A binder for this site on the ABM domain-containing protein from Actinomycetes faces a mixed surface. Nonpolar side chains lie among charged and polar groups across helices, strands and loops, so covering the greasy parts risks cutting polar neighbors off from water.

Target sequence: MIAEHVDLTLRPGAGDELAEAFTEIRDLLLSAQGCLDASLSRSVDHDDTYLLRAVWDRLEDHTDVFATSDAGARVRELIQPLCADVPRVVHYEV

The starting antibody Fv: VH: EVQLVQSGAEVKKPGESLKISCKGSGYKFLFSIIGWVRQMPGKGLEWMGIIEVFFNVIRYSPSFQGQVTISADKSITTAYLQWSSLKASDTAMYYCARGGPEGGGWAFDLWGQGTLVTVSS VL: DIVMTQTPLSSPVTLGQPASISCRSSQSLVDKNGNNDLSWLQQRPGQPPRLLIYEASNRFSGVPDRFSGSGAGTDFTLKISRVEAEDVGVYYCMQYLRLPYTFGGGTKVEIK

Predicted complex (target, then binder):
Amino acid sequence: MIAEHVDLTLRPGAGDELAEAFTEIRDLLLSAQGCLDASLSRSVDHDDTYLLRAVWDRLEDHTDVFATSDAGARVRELIQPLCADVPRVVHYEV
Amino acid sequence: EVQLVQSGAEVKKPGESLKISCKGSGYKFLFSIIGWVRQMPGKGLEWMGIIEVFFNVIRYSPSFQGQVTISADKSITTAYLQWSSLKASDTAMYYCARGGPEGGGWAFDLWGQGTLVTVSS
Amino acid sequence: DIVMTQTPLSSPVTLGQPASISCRSSQSLVDKNGNNDLSWLQQRPGQPPRLLIYEASNRFSGVPDRFSGSGAGTDFTLKISRVEAEDVGVYYCMQYLRLPYTFGGGTKVEIK
Repeated sequence: MIAEHVDLTLRPGAGDELAEAFTEIRDLLLSAQGCLDASLSRSVDHDDTYLLRAVWDRLEDHTDVFATSDAGARVRELIQPLCADVPRVVHYEV
Repeated sequence: EVQLVQSGAEVKKPGESLKISCKGSGYKFLFSIIGWVRQMPGKGLEWMGIIEVFFNVIRYSPSFQGQVTISADKSITTAYLQWSSLKASDTAMYYCARGGPEGGGWAFDLWGQGTLVTVSS
Repeated sequence: DIVMTQTPLSSPVTLGQPASISCRSSQSLVDKNGNNDLSWLQQRPGQPPRLLIYEASNRFSGVPDRFSGSGAGTDFTLKISRVEAEDVGVYYCMQYLRLPYTFGGGTKVEIK
């Protein structure tokens, strides 16, 4: 199992927009082959900072299948305009 | 082998278009950032912009906003720097660089060999 | 924009002697995790830049231990304990805390 961590720094005030978009983002992720969990967390330490976390059965389910799918494209479309800085994507064994 | 390989030197005239490439291999290109850096002849380094490939999030230095286009093609692990209309002042060496695992993904730990662009009438 | 100021502009050194390069930022480079988002790059003549130091003081893999970085906040230093012939080139500091990312003006190290 692989945990995908996306560290997001948003435009000031965009957090409500992200939370609203996460309803659709979560549904897209959880419908994807191999996606086991999806969550969004707001940083208590830093303003406008969020963690999008998804758990995948295999790394390739995220990197090769979801990333090239219409669902993956939609997730990117929802997140891209909210970013103040470029996202950081990392993966962990869990 | 982990590397960034850039397209070859270009000799162009003012007003012509140009697209130069930076191909990453030997690592997970999709989860990296690629930055572009200009070095004018005899001058220092200038950050032009950056692309985070997975989300296709692109940010430009204000000095280069509207002057160039940064893009990537994930299927061939390649980033691009593009001009719609070159100027003589675009004559420079252009580097691509990867944001690697160190420094939280923003320390440029891998550099392409450079692409020399010469724009003259 | 965060302005990065390097001194000296040129550092001619005798082979085997130390060199010290200063970089000052117009704003603190401490990020949300407490790290200093400052790197040092070396550009040898006719070559692309290469990473020496990241997070102000962490030596990148394969970089000789004669290179060291120190400092925090707005004041940073690169030291070469004993300059060798292959250390000739231009050294740049770069901040990556805040867009647009910016470089110092460079310091040329040469053998006198």

Residues are numbered sequentially along each chain, and binder residues are marked heavy-chain or light-chain. All structures and effects on binding are computed, not measured, and reflect how a structure prediction model judges the interface. Each variant is compared with the baseline, the best design so far.

What happens on changing heavy-chain valine 57 to lysine?

Predicted affinity decreases sharply. In CDR-H2, the valine nestles against the target's Gln80, Cys83, Val86 and Pro87, whereas the variant cannot be placed reliably. A long, charged side chain probably fits this largely nonpolar patch poorly, and valine stays.

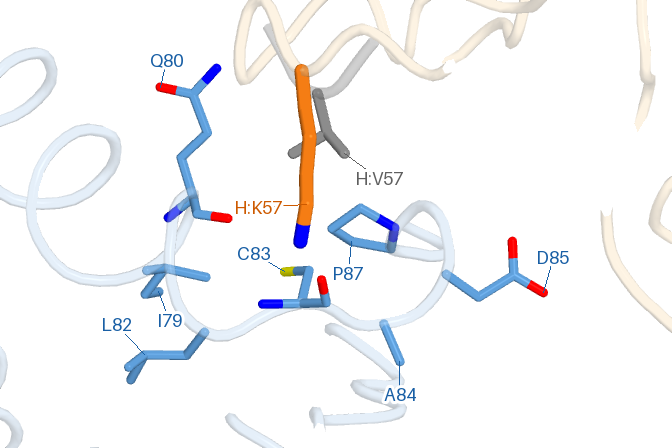
Heavy-chain valine 57 to lysine is overlaid on the baseline pose near target Gln80, Cys83 and Pro87, with the old side chain gray, the new one orange and target residues blue. In every panel, a dashed line is a polar contact in that particular model; the discussion ignores those that don't recur across predictions.

How does heavy-chain phenylalanine 55 to glutamine fare?

It is expected to reduce affinity greatly. This CDR-H2 ring lies among the target's Val6, Arg76, Ile79, Pro87 and Val89. With glutamine, no dependable binding arrangement emerges, plausibly because a polar amide cannot replace a broad hydrophobic surface. The baseline stands.

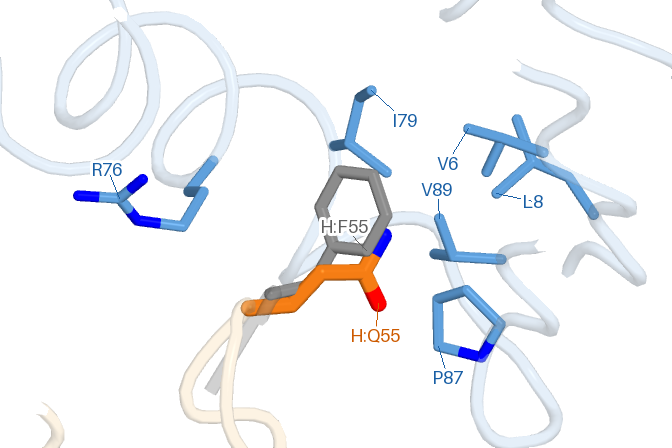
Heavy-chain phenylalanine 55 to glutamine is overlaid on the baseline pose near target Val6, Ile79 and Val89.

What follows from light-chain leucine 99 to tyrosine?

A large decrease in predicted affinity follows, so leucine remains. From CDR-L3, it rests against the target's loop residue Asp85. Tyrosine may be too bulky here, although the variant's placement is too uncertain to show a clash.

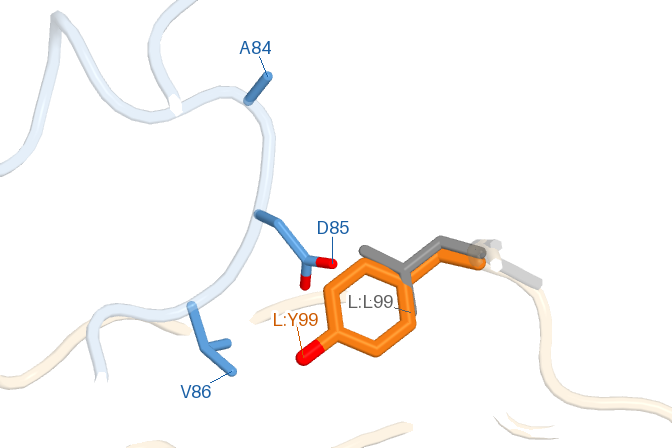
Light-chain leucine 99 to tyrosine is overlaid on the baseline pose beside target Ala84, Asp85 and Val86.

What is the effect of heavy-chain phenylalanine 55 to isoleucine?

Predicted affinity decreases steeply, and the replacement is dropped. The ring's fit against target Val6, Ile79 and their neighbors gives way to an uncertain complex. Isoleucine is also hydrophobic, which suggests that size or flatness matters as well as greasiness.

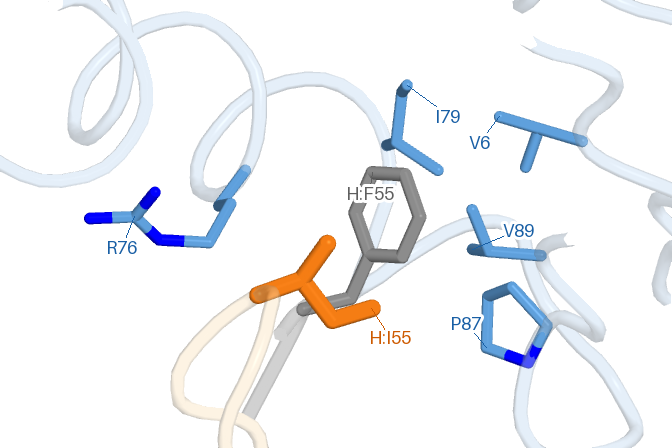
Heavy-chain phenylalanine 55 to isoleucine appears with target Val6, Arg76, Ile79, Pro87 and Val89.

How does the design respond to heavy-chain glycine 104 to tryptophan?

Predicted affinity is essentially unchanged. The CDR-H3 glycine only grazes target Arg88, and tryptophan finds no lasting partner, although heavy-chain Ile33 now meets target Val86. Added bulk seems to offer little when it covers no target surface. Glycine stays.

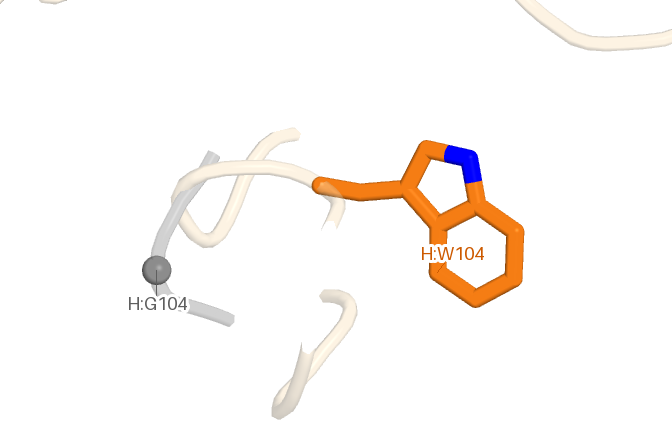
Heavy-chain glycine 104 to tryptophan is shown with the old binder overlaid on the new pose.

What comes of combining heavy-chain phenylalanine 31 to glutamine, glutamate 52 to lysine and phenylalanine 55 to arginine?

Together they are expected to reduce affinity severely, and none is kept. In the baseline, heavy-chain Phe31 in CDR-H1 touches target His62, Thr63 and His91, while heavy-chain Glu52 in CDR-H2 lies against target Val86 and Pro87. The variant has no convincing placement. Losing two rings and reversing a charge could all contribute, but their shares cannot be separated.

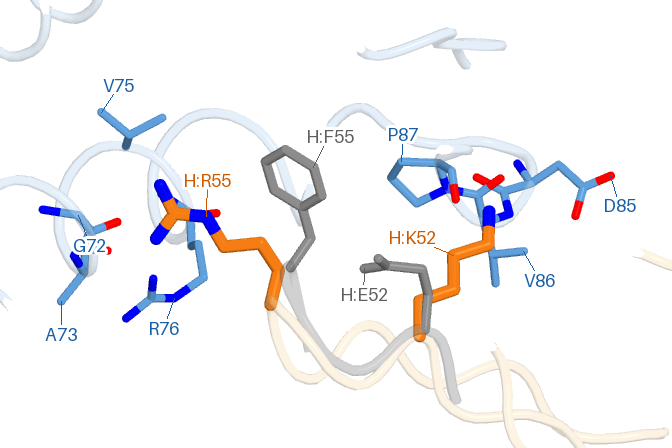
Heavy-chain phenylalanine 55 to arginine and glutamate 52 to lysine are overlaid on the baseline pose near target Arg76, Val86 and Pro87.

What about heavy-chain glutamate 52 to valine, phenylalanine 55 to valine and asparagine 56 to histidine?

Predicted affinity decreases greatly, leaving the baseline in place. These CDR-H2 positions normally supply packing around target Pro87 and a backbone hydrogen bond from heavy-chain Asn56 to target Gln80. The new contacts cannot be read with confidence. Loss of the ring is a reasonable suspect, given the isoleucine result, but is not isolated here.

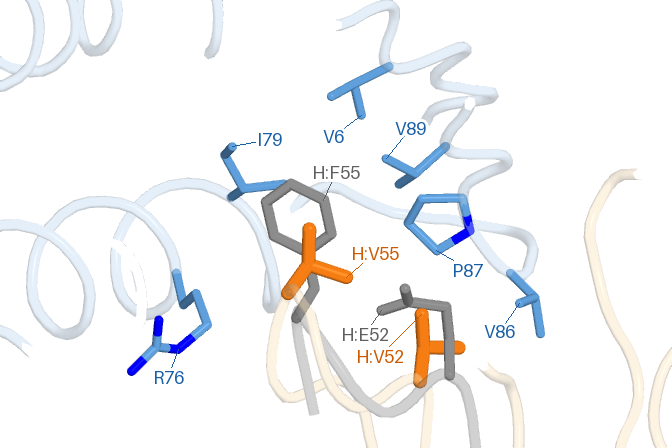
Heavy-chain phenylalanine 55 to valine and glutamate 52 to valine appear near target Ile79, Val86 and Pro87.

Where does light-chain lysine 32 to arginine leave the design?

Expected affinity stays about level, and lysine is retained. From CDR-L1, it forms a salt bridge with target Asp7, makes a backbone hydrogen bond to target His46, and leans on that histidine and target Thr49. Arginine keeps only the packing against the histidine. The contacts do not explain why these losses cost so little.

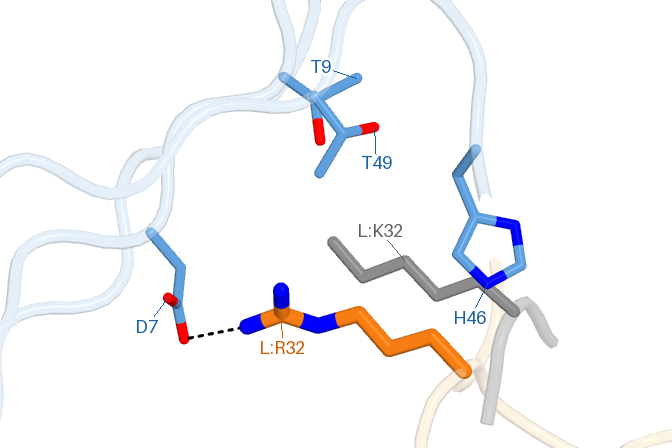
Light-chain lysine 32 to arginine is shown with target Asp7, His46 and Thr49.

What does heavy-chain phenylalanine 55 to lysine do?

It brings a large decrease in predicted affinity, so phenylalanine stays. The variant settles into no trustworthy position. In the ring's place, lysine would put a positive charge among nonpolar target residues and near target Arg76, both likely to be unfavorable.

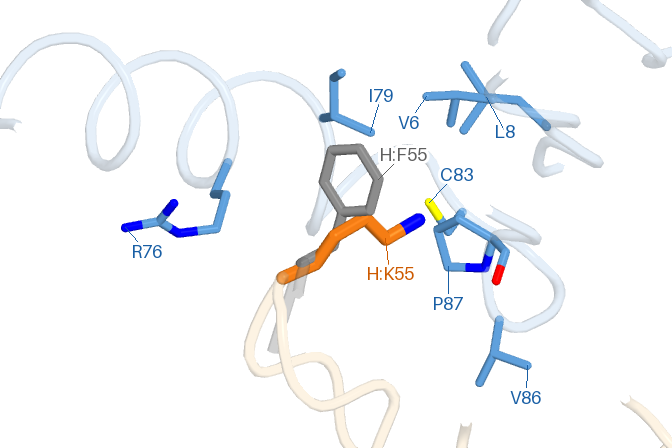
Heavy-chain phenylalanine 55 to lysine is overlaid on the baseline pose near target Val6, Arg76 and Ile79.

How does heavy-chain phenylalanine 54 to asparagine compare?

This replacement is expected to reduce affinity and is set aside. The CDR-H2 phenylalanine sits against the target's helical residues His62 and Ala67, with a backbone hydrogen bond to target Arg76. Asparagine leaves the docking uncertain, perhaps because it is too small to cover the same surface.

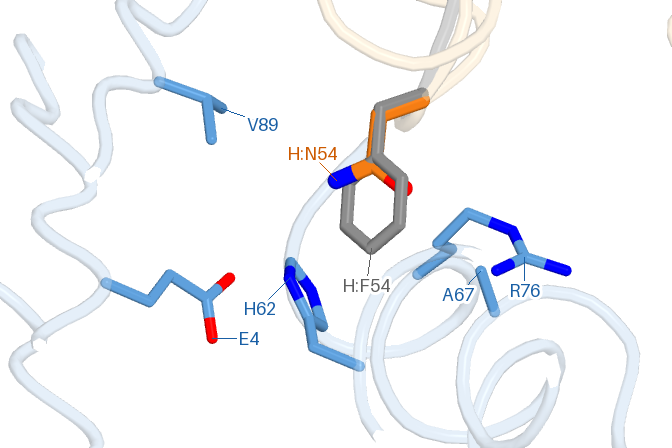
Heavy-chain phenylalanine 54 to asparagine appears beside target His62, Ala67 and Arg76.

What happens with heavy-chain phenylalanine 54 to tyrosine?

Predicted affinity increases greatly, and this variant becomes the baseline. Tyrosine hydrogen bonds to target His62, rests against target Ala67 and Arg76, and keeps the backbone bond to that arginine. Elsewhere, heavy-chain Ile33 gains contact with target Val86, and heavy-chain Trp106 with target Val89. The likely advantage is a ring that preserves packing while its hydroxyl reaches a polar partner.

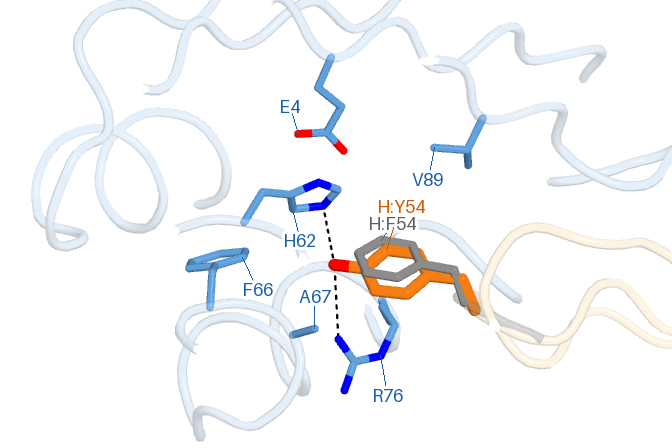
Heavy-chain phenylalanine 54 to tyrosine appears beside target His62, Ala67 and Arg76.

What results from heavy-chain glutamate 52 to tyrosine and tyrosine 54 to tryptophan, together with light-chain aspartate 31 to serine?

The set is expected to reduce affinity sharply and is not carried forward. No reliable complex is predicted. Larger rings may crowd CDR-H2 near target Val86 and Pro87, and tryptophan lacks the hydroxyl that can bond to target His62. Light-chain Asp31 in CDR-L1 only brushes target His46, but no single replacement can be blamed or cleared.

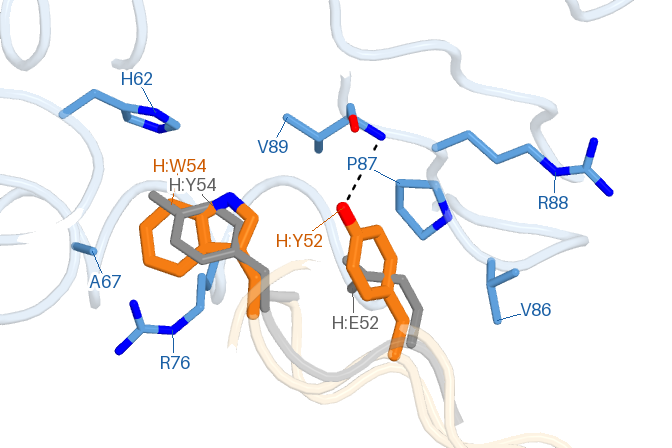
Heavy-chain tyrosine 54 to tryptophan and glutamate 52 to tyrosine are shown near target His62, Arg76 and Val86.

How do heavy-chain leucine 30 to asparagine and phenylalanine 31 to leucine fare alongside light-chain leucine 99 to threonine?

Predicted affinity increases, and all three enter the baseline. Light-chain Thr99 still touches target Asp85 and adds side-chain and backbone hydrogen bonds to it. Heavy-chain Asn30 gives up leucine's faint contact with target Thr63 and Ala67, while heavy-chain Leu31 retains target Thr63 and His91 but loses His62 and Val89.

Elsewhere, light-chain Asp37 gains a salt bridge with target Arg88, and heavy-chain Tyr54 settles against target His62. Heavy-chain Ile33 and Ile50 lose target Val86, and heavy-chain Arg59 loses its bond to the backbone of target Cys83. The new polar pairings may outweigh the losses, though no replacement earns the credit alone.

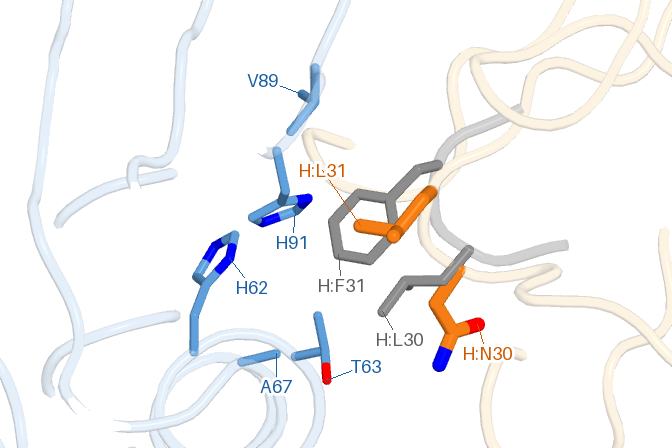
Heavy-chain phenylalanine 31 to leucine and leucine 30 to asparagine are shown near target His62, Thr63 and His91.

What is the combined effect of heavy-chain glutamate 52 to serine, tyrosine 54 to tryptophan and asparagine 56 to alanine?

They are expected to reduce affinity, so the baseline holds. Serine keeps contact with target Val86 but not Pro87. Tryptophan lies against target Phe66, Ala67 and Gly72 and makes a backbone bond to target Arg76, but lacks tyrosine's hydrogen bond to target His62. Alanine preserves the backbone bond to target Gln80. Heavy-chain Phe55 also loses target Arg76. These losses may outweigh new contacts from heavy-chain Ile33 to target Val86 and light-chain Tyr101 to target Arg88.

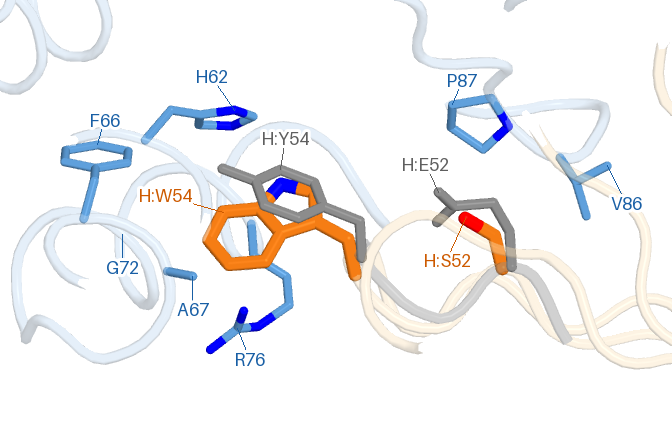
Heavy-chain tyrosine 54 to tryptophan and glutamate 52 to serine appear with target His62, Phe66, Val86 and Pro87.

What follows from heavy-chain tryptophan 106 to tyrosine, with light-chain aspartate 37 to tyrosine and threonine 99 to serine?

Predicted affinity decreases greatly, and none is adopted. In CDR-H3, heavy-chain Tyr106 still covers target Arg88 and Val89 and adds a hydrogen bond to the valine's backbone. However, light-chain Tyr37 trades the salt bridge to that arginine for packing, and light-chain Ser99 keeps a hydrogen bond to target Asp85 without threonine's packing or backbone bond. These light-chain losses are a plausible cause, despite gains elsewhere that include a salt bridge from heavy-chain Lys28 to target Asp64.

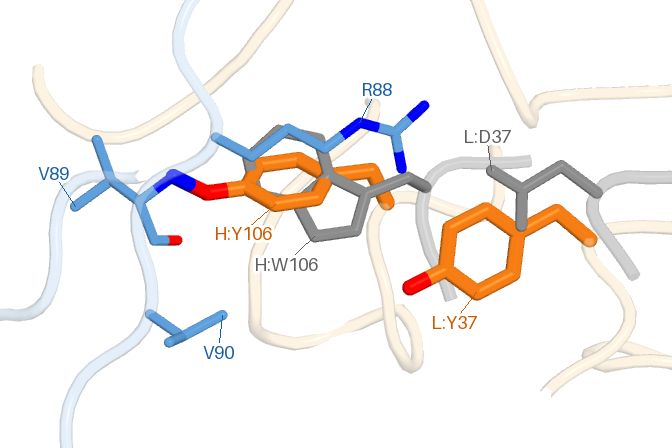
Heavy-chain tryptophan 106 to tyrosine and light-chain aspartate 37 to tyrosine appear with target Arg88, Val89 and Val90.

What does heavy-chain leucine 31 to phenylalanine do?

It is expected to enhance affinity and joins the baseline. Leucine touches target Thr63 and His91, whereas the restored ring touches target His62 and Thr63. Heavy-chain Tyr54 gives up packing on target His62 and gains a hydrogen bond to target Arg76. A ring seems to suit this helical surface better, suggesting that the earlier triple replacement succeeds despite its leucine.

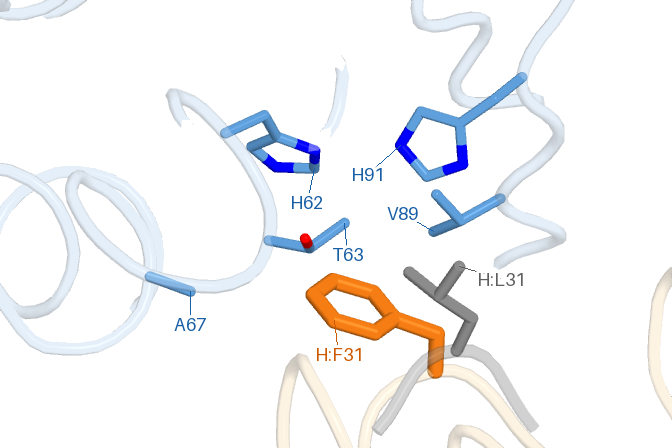
Heavy-chain leucine 31 to phenylalanine is shown with target His62, Thr63 and His91.

How does light-chain aspartate 37 to glutamate compare?

There is little change in predicted affinity, and aspartate stays. Either acid forms a salt bridge from CDR-L1 to target Arg88, so the pairing appears to tolerate an extra methylene group.

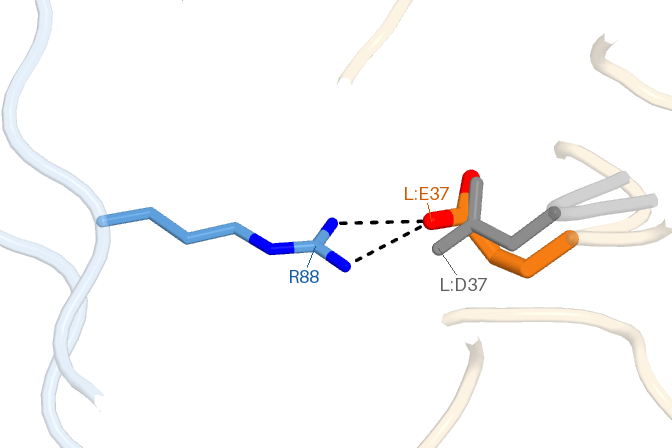
Light-chain aspartate 37 to glutamate is shown beside target Arg88.

On this baseline, what is the effect of heavy-chain phenylalanine 55 to isoleucine?

Predicted affinity again decreases steeply, and phenylalanine is kept. The ring still sits among target Val6, Arg76, Ile79, Pro87 and Val89, while the isoleucine variant cannot be positioned with confidence. Gains elsewhere apparently do not make the ring dispensable.

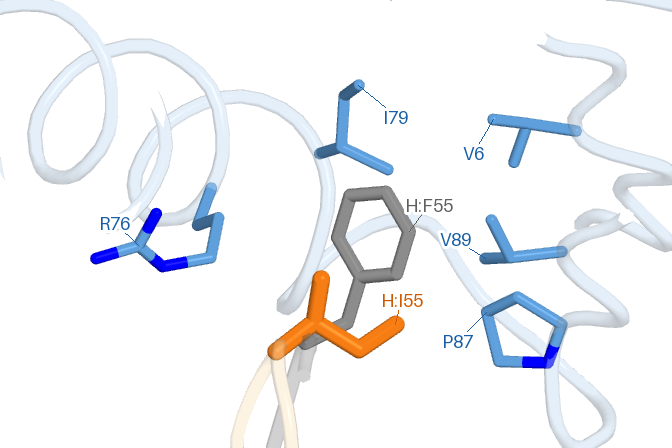
Heavy-chain phenylalanine 55 to isoleucine is overlaid on the baseline pose near target Val6, Ile79 and Pro87.

The best design overall carries heavy-chain leucine 30 to asparagine, heavy-chain phenylalanine 54 to tyrosine and light-chain leucine 99 to threonine. Its interface is confidently modelled, and its predicted affinity is far above that of the start.

Its sequence: VH: EVQLVQSGAEVKKPGESLKISCKGSGYKFNFSIIGWVRQMPGKGLEWMGIIEVYFNVIRYSPSFQGQVTISADKSITTAYLQWSSLKASDTAMYYCARGGPEGGGWAFDLWGQGTLVTVSS VL: DIVMTQTPLSSPVTLGQPASISCRSSQSLVDKNGNNDLSWLQQRPGQPPRLLIYEASNRFSGVPDRFSGSGAGTDFTLKISRVEAEDVGVYYCMQYLRTPYTFGGGTKVEIK

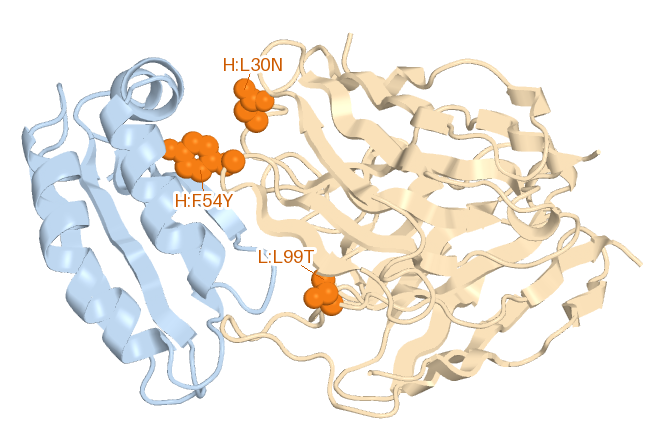
The whole final complex shows the target in pale blue and the binder in pale orange, with side chains that differ from the start as orange spheres.

For this target, the predictions favor a hydrophobic center supplied by CDR-H2: heavy-chain Phe55 among target Val6, Ile79, Pro87 and Val89, and compact heavy-chain Val57 beside target Cys83 and Val86. At the helical edge, they prefer phenylalanine at heavy-chain position 31 and tyrosine at heavy-chain position 54, where a ring can both pack and hydrogen bond to target His62 and Arg76.

Around that center, the favored design lays heavy-chain Trp106 along the target strand from Arg88 to Val90, offers that arginine an acid at light-chain position 37, and meets target Asp85 with small, hydrogen-bonding light-chain Thr99. Support for these choices comes mainly from combined replacements and is less direct.

The predictions argue against charged, polar or smaller aliphatic side chains at heavy-chain position 55, lysine at heavy-chain position 57, asparagine at heavy-chain position 54 and tyrosine at light-chain position 99. Bulk that reaches no target surface is expected to add little.